# Tuning an antibody Fv against a Caballeronia Roadblock/LAMTOR2 protein

How does an antibody grip a surface where charged and nonpolar groups lie side by side? On the Roadblock/LAMTOR2 domain-containing protein from Caballeronia, the site centres on a helix that mixes carboxylates, arginines and small alanines, with further acidic and hydrophobic residues on nearby strands. Covering a charge strips away its water, a cost that a binder must repay with a suitable partner.

Target sequence: MTINSEVASEPQESPPESLRTLAAHLERALDAGRNVVLMRRDAESFSVCLGNPENEDDKLKSLGTLTASTVNEILESTRAGANRLSVGDEEYRFFRSFTQIDNVGAVVFAPA

Starting Fv: VH: QVQLKESGPGLVQPSQTLSLTCTVSGFSVTSSTFNWVRQATGRGLEWMGGVRPGRSPVYNSALKSRLTITRDTSKSQVFLKMHSLQSEDTATYYCARATYSDDSYNYSMDAWGQGTTVTVSS VL: DIQMTQSPASLSASLGETVTIECRASEDIEDDLAWYQQKPGKSPQLLIYNADNLETGVPSRFSGSGSGTQYSLKINSLQSEDVASYFCQHLYLHSWTFGGGTKLELK

Computed backbone of the complex, before any changes:
Amino acid sequence: MTINSEVASEPQESPPESLRTLAAHLERALDAGRNVVLMRRDAESFSVCLGNPENEDDKLKSLGTLTASTVNEILESTRAGANRLSVGDEEYRFFRSFTQIDNVGAVVFAPA
Amino acid sequence: QVQLKESGPGLVQPSQTLSLTCTVSGFSVTSSTFNWVRQATGRGLEWMGGVRPGRSPVYNSALKSRLTITRDTSKSQVFLKMHSLQSEDTATYYCARATYSDDSYNYSMDAWGQGTTVTVSS
Amino acid sequence: DIQMTQSPASLSASLGETVTIECRASEDIEDDLAWYQQKPGKSPQLLIYNADNLETGVPSRFSGSGSGTQYSLKINSLQSEDVASYFCQHLYLHSWTFGGGTKLELK
Repeated sequence: MTINSEVASEPQESPPESLRTLAAHLERALDAGRNVVLMRRDAESFSVCLGNPENEDDKLKSLGTLTASTVNEILESTRAGANRLSVGDEEYRFFRSFTQIDNVGAVVFAPA
Repeated sequence: QVQLKESGPGLVQPSQTLSLTCTVSGFSVTSSTFNWVRQATGRGLEWMGGVRPGRSPVYNSALKSRLTITRDTSKSQVFLKMHSLQSEDTATYYCARATYSDDSYNYSMDAWGQGTTVTVSS
Repeated sequence: DIQMTQSPASLSASLGETVTIECRASEDIEDDLAWYQQKPGKSPQLLIYNADNLETGVPSRFSGSGSGTQYSLKINSLQSEDVASYFCQHLYLHSWTFGGGTKLELK
């Protein structure tokens, strides 16, 4: 049994750190003409990569790692498909999807 | 070789509007932004904002309400317009290029103009 | 906004010494940090980008290190031409911020 009507008012505060982290990677992805790709590394972390996984010639480039806690918050705060994320005065539009890369599940954030 | 040169009035009165021009030469850039940074005498550097290719300008939130930064790519110029000047706006104003690194996927301000000094007289 | 705290505000050292300047961000900036040198009366010049990458032409006695929220600039074997103010800057997201600066002087 789940209560899902907890969003009673619009937030007046800055986005949480997890969404600011996503925005930072979206900035890099926009400037590189690529997508943000999250792939589980182990039980506690994910690799953050830039690349276009649908292009076999575009190898993913790792930028580092995120904690599983951060990634889970990102997934809980975004939706599959089209998204809009405001950080400060900037709005990021992106498409969230799921794919597999070498049989490893990957979450893809493609800037619009 | 990239060169940036700031120009402007030097002396302005309180409540007036500041207009500065940065003229860029020696380079055509597809992956760079152009930024304004100011420095009051004996103080630190303050990033004011910048223009990005094909995206909205970005601004320091403390200055946003009175600051506009624009560019004219055909003239290789970047402009700063800031209204409601006060004495604390007295500073040297720098134009700087921020270049995106394909190796690290981030920016750094790798070219700076000489700066232009603006005094807001009381 | 991300706060940048730079320390010390001023520093005196002798020729040949090793000095370290610290920079702390209020949140993880993922190595999106640069260091600048500003000699008296001159414009800033880039020393280090992405926390630890030396800009072309910068002497190897300069090095950067750190990750997350803690970053350092190290100057080995201090030279007289290193007398300057030093600034860190985060370039994380789209709102960029400089640290307060460190003025380095010779004893």

Every structure and every effect on binding described here is computed, not measured. Numbering runs sequentially along each chain rather than following an antibody scheme.

At the start, heavy-chain R52 and R55 face the acidic cluster of target E27, D31 and E90, while light-chain carboxylates meet target R20 and R28. Each mutant is compared with its parent, the best design up to that point.

## Heavy-chain Y100E/D103W

With heavy-chain Y100E/D103W, predicted affinity decreases sharply. In the parent's CDR-H3, Y100 rests against target D31 and A32 and hydrogen-bonds to the backbone of target R28, while the D103 backbone bonds to target K61. The mutant cannot be placed reliably. A glutamate beside target D31 may be repelled, but the effects of the two changes cannot be separated. Both are dropped.

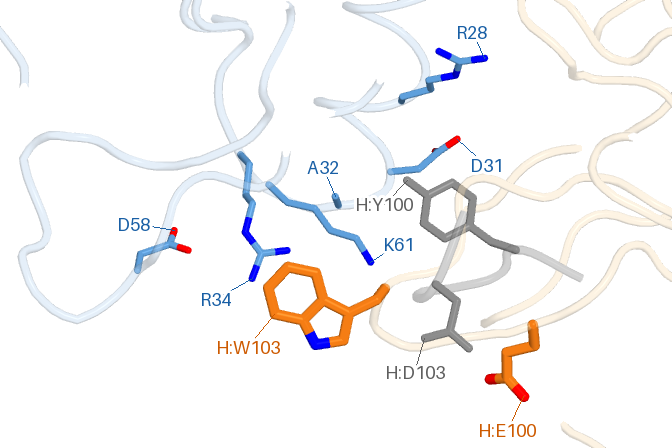
Heavy-chain Y100E/D103W is overlaid on the parent's pose, with old side chains in gray, new ones in orange, and target residues including R28, D31, A32 and K61 in blue. Only one of the repeated predictions is pictured each time, with dashes for its possible hydrogen bonds; only those that persist from model to model count as bonds in the text.

## Light-chain L93D

Light-chain L93D causes a large decrease in predicted affinity. The CDR-L3 leucine lies against target R20, A23 and A24, and with aspartate no dependable binding arrangement emerges. The alanines probably offer a charge nothing in return for its lost water. Leucine stays.

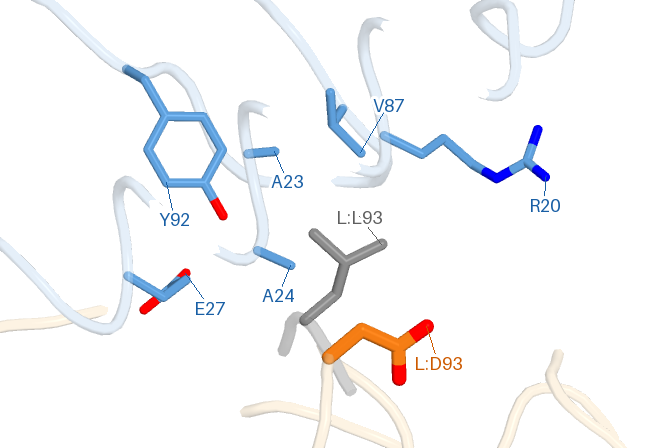
Light-chain L93D is shown with target R20, A23, A24 and V87.

## Heavy-chain T33R/Y100W

Predicted affinity increases with heavy-chain T33R/Y100W. In CDR-H1, T33 has no lasting contact, whereas arginine forms salt bridges with target E27 and D31. Tryptophan at position 100 trades the tyrosine's hydrogen bond for packing against target R28 and still covers D31 and A32. Light-chain E30 loses its backbone bond to target R28. Either change could supply the gain, and both enter the new parent.

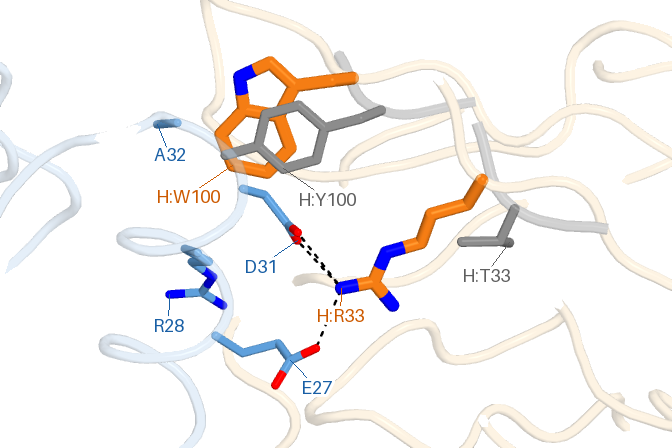
Heavy-chain T33R/Y100W is shown with target E27, R28, D31 and A32.

## Heavy-chain S104Y/light-chain L93V

Combining heavy-chain S104Y with light-chain L93V leaves predicted affinity about the same. The CDR-H3 serine only grazes target K61, and tyrosine likewise just brushes target L63. Valine preserves the leucine's contact with target A23 and A24, which may explain why it is tolerated. Heavy-chain R55 loses its salt bridge to target D31. Neither change is kept.

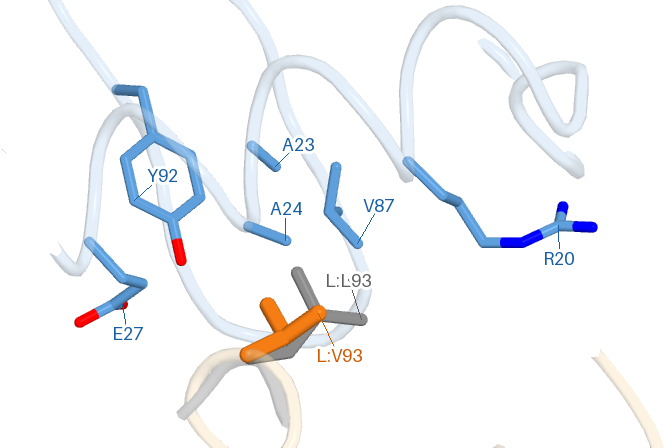
Light-chain L93V is shown with target R20, A23, A24 and V87.

## Heavy-chain Y107K

Heavy-chain Y107K decreases predicted affinity. The CDR-H3 tyrosine leans on target D31 and hydrogen-bonds to it. Lysine makes a salt bridge there instead, but heavy-chain R33 and R55 let go of target E27, and R55 also of target D31. Another positive charge may disturb the arginines already serving this cluster, so an attractive new pair can be a net loss. The parent stands.

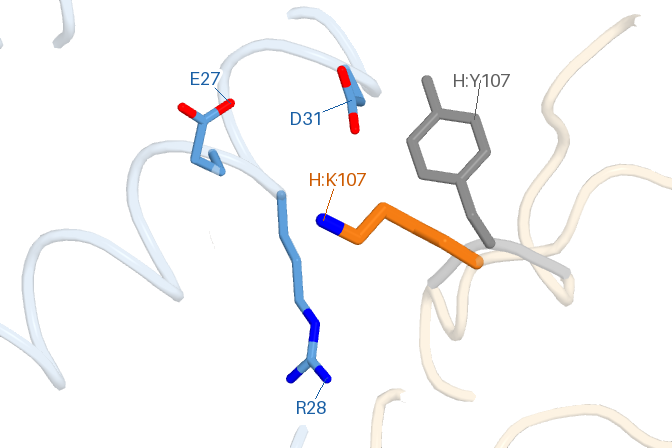
Heavy-chain Y107K is shown with target E27, R28 and D31.

## Heavy-chain D103E

Predicted affinity holds roughly steady with heavy-chain D103E. The aspartate's backbone hydrogen-bonds to target K61, while glutamate makes no persistent contact. The bridge from heavy-chain R55 to target D31 also disappears. Neither interaction seems to contribute much, and the change is not adopted.

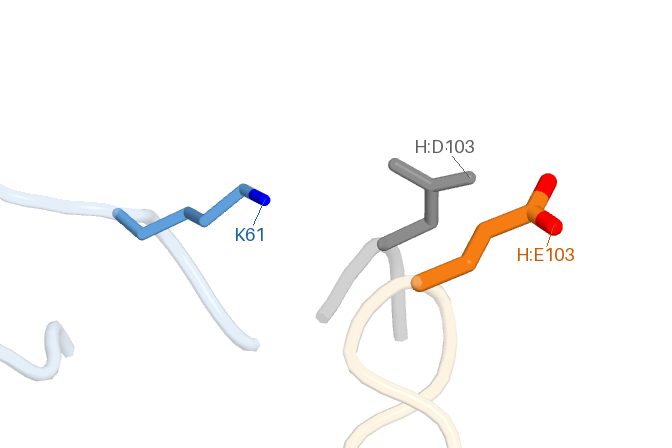
Heavy-chain D103E is shown with target K61.

## Heavy-chain R33F

Heavy-chain R33F makes little difference to predicted affinity. Phenylalanine gives up the salt bridges to target E27 and D31 without finding a stable contact, and light-chain E27 now sits near the similarly charged target E17. The contacts do not explain this tolerance, which cautions against crediting the earlier gain to those bridges. Arginine remains.

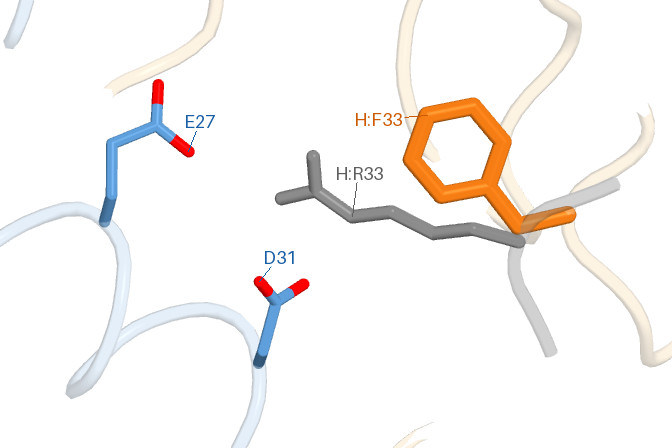
Heavy-chain R33F is shown with target E27 and D31.

## Heavy-chain Y107D

A decrease in predicted affinity follows heavy-chain Y107D. Aspartate still touches target D31, but sets a like charge where tyrosine offers a hydrogen bond. Heavy-chain R33 loses its bridge to target E27, and heavy-chain R55 its bridge to target E90. New contacts from heavy-chain P53, W100 and D102 evidently do not compensate. Since either charge does worse here, the neutral, hydrogen-bonding ring appears the better fit, and it is retained.

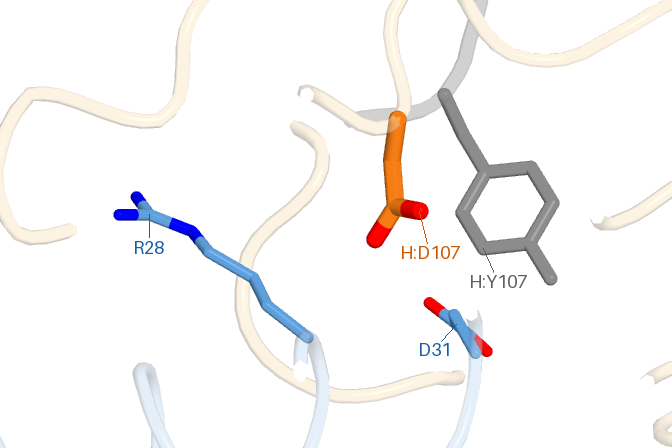
Heavy-chain Y107D is shown with target R28 and D31.

## Heavy-chain Y105M

After heavy-chain Y105M, predicted affinity is essentially unchanged. Like the CDR-H3 tyrosine, methionine nestles against target L50, K61 and L63, and it also reaches target R34. This patch seems to need nonpolar bulk more than an aromatic ring. The parent keeps tyrosine.

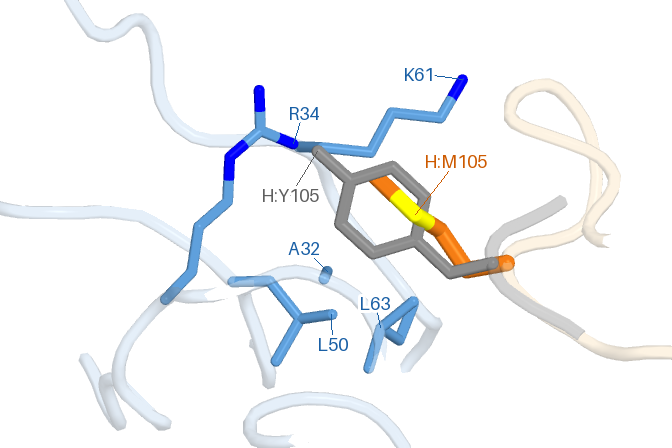
Heavy-chain Y105M is shown with target R34, L50, K61 and L63.

## Heavy-chain W100F

Heavy-chain W100F increases predicted affinity. Tryptophan covers target R28, D31 and A32, while phenylalanine touches just R28 and A32. Elsewhere, light-chain L93 gains contact with target V87, and heavy-chain R55 loses its bridge to target D31. The smaller ring may let the Fv settle more comfortably against the helix. This mutant becomes the parent.

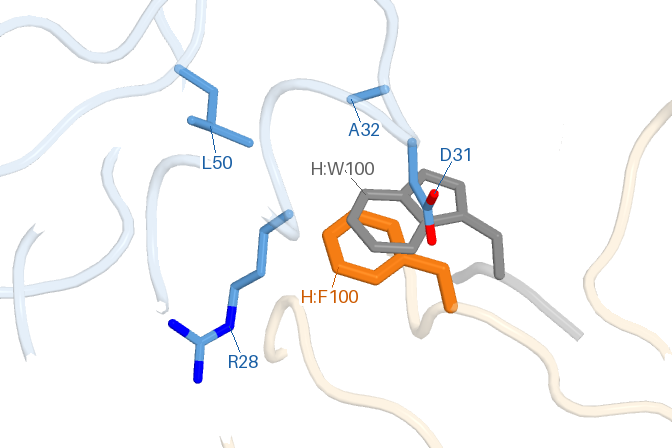
Heavy-chain W100F is shown with target R28, D31, A32 and L50.

## Heavy-chain R52Y/R55Y

Predicted affinity decreases steeply with heavy-chain R52Y/R55Y. These CDR-H2 arginines pair with target E27 and E90, and R55 also lies against target L30. With tyrosines, the modelled complex is too uncertain to interpret. Loss of charge pairing is the likely cause, although each arginine's share is unknown. Both arginines stay.

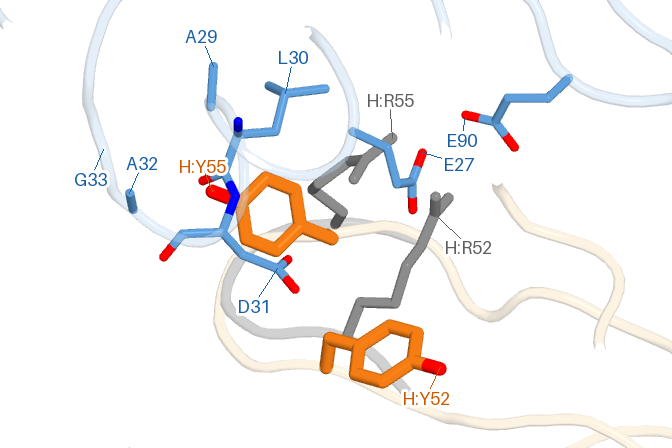
Heavy-chain R52Y/R55Y is overlaid on the parent's pose beside target E27, L30, D31 and E90.

## Heavy-chain R55F/light-chain H94V

Together, heavy-chain R55F and light-chain H94V greatly decrease predicted affinity. Phenylalanine touches target E27, L30, E90 and Y92 but cannot form the arginine's salt bridges. The CDR-L3 histidine sits against target V87 and E90 and hydrogen-bonds to target Y92 and the V87 backbone, whereas valine scarcely reaches target E27.

Although heavy-chain S56 gains hydrogen bonding to target E90, light-chain Y92 and L93 lose their hold on the helix alanines. Either change could be responsible, and neither is carried forward.

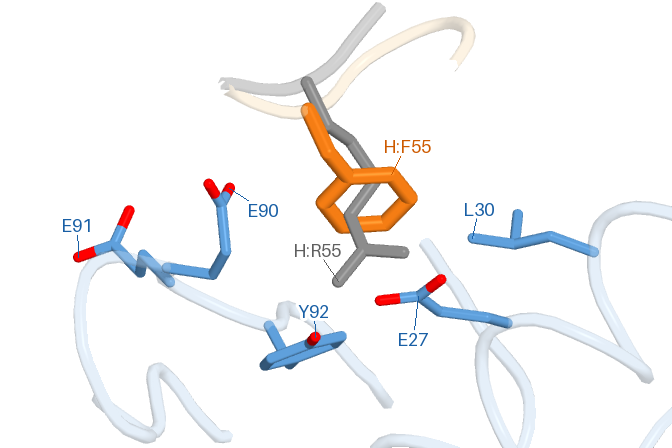
Heavy-chain R55F is shown near target E27, L30, E90 and Y92, with the parent overlaid on the mutant's pose.

## Heavy-chain R33T/light-chain L93I

For heavy-chain R33T with light-chain L93I, the decrease in predicted affinity is large. Threonine forfeits the bridges to target E27 and D31, and isoleucine meets target R20 instead of A23, A24 and V87. Light-chain H94 also leaves target V87, while heavy-chain R55 swaps target E90 for D31. Because R33F removes the same bridges harmlessly, disrupted light-chain packing is a plausible cause, but position 33 may also need a side chain larger than threonine. The mutant is set aside.

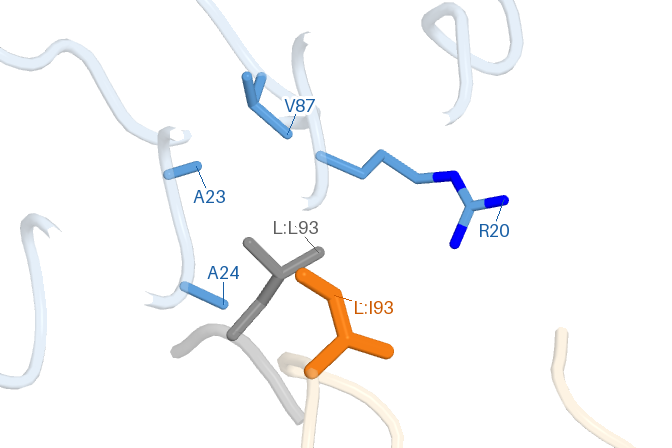
Light-chain L93I is shown with target R20, A23, A24 and V87.

## Heavy-chain G54R

With heavy-chain G54R, predicted affinity increases. The CDR-H2 glycine has no consistent contact, while arginine hydrogen-bonds to the backbone of target L30 and D31. These lie near the helix's C-terminal end, where exposed carbonyls probably welcome a positive donor.

Heavy-chain P53 and R55 gain contact with target D31, and heavy-chain Y107 shifts its packing from target D31 to R28. Light-chain H94 loses its hydrogen bonds to target V87 and Y92, suggesting that they are dispensable. The change is kept.

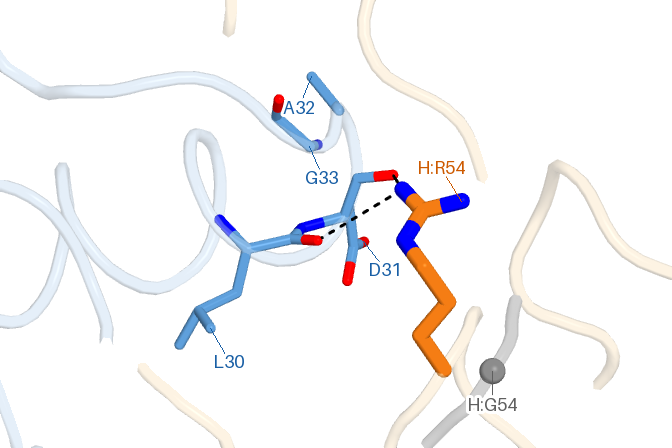
Heavy-chain G54R is shown with target L30, D31, A32 and G33.

## The resulting Fv: heavy-chain T33R/G54R/Y100F

The best design carries heavy-chain T33R/G54R/Y100F with the original light chain. Its predicted affinity is far higher than that of the starting Fv, and its interface is modelled with confidence.

Final Fv: VH: QVQLKESGPGLVQPSQTLSLTCTVSGFSVTSSRFNWVRQATGRGLEWMGGVRPRRSPVYNSALKSRLTITRDTSKSQVFLKMHSLQSEDTATYYCARATFSDDSYNYSMDAWGQGTTVTVSS VL: DIQMTQSPASLSASLGETVTIECRASEDIEDDLAWYQQKPGKSPQLLIYNADNLETGVPSRFSGSGSGTQYSLKINSLQSEDVASYFCQHLYLHSWTFGGGTKLELK

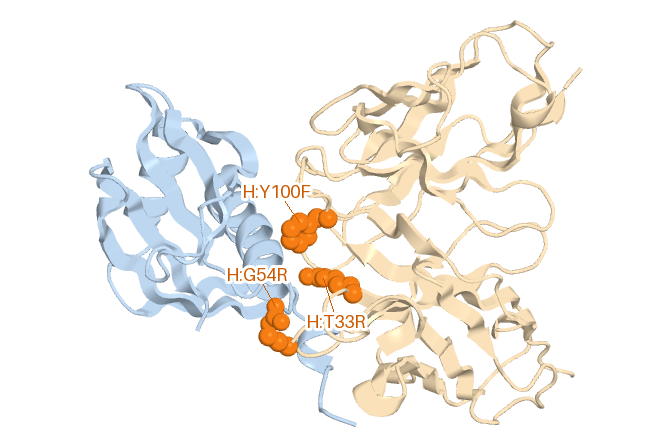
The whole complex shows the target in pale blue and the Fv in pale orange, with the heavy-chain T33R/G54R/Y100F side chains as orange spheres.

## What this target wants from a binder

The predictions favor arginines in heavy-chain CDR-H2: R52 and R55 for the acidic cluster around target E27 and E90, and R54 for the backbone at the helix end. Heavy-chain R33 joins them, although phenylalanine serves about as well there.

In heavy-chain CDR-H3, they favor phenylalanine over tryptophan at 100, tyrosine at 107 beside target D31, and tyrosine or methionine at 105 against target L50 and L63. Positions 103 and 104 appear less sensitive.

On the light chain, the preferred designs cover target A23 and A24 with leucine at 93, with valine apparently acceptable. They also retain H94 beside target E90. Light-chain E27 and D32 pair with target R20 and R28, though no mutant tests them.

The predictions argue against aspartate at light-chain 93, either charge at heavy-chain 107, and exchanging heavy-chain R52 and R55 together for tyrosines. They also disfavor combinations that put a carboxylate at heavy-chain 100 or pull the light chain away from the helix alanines.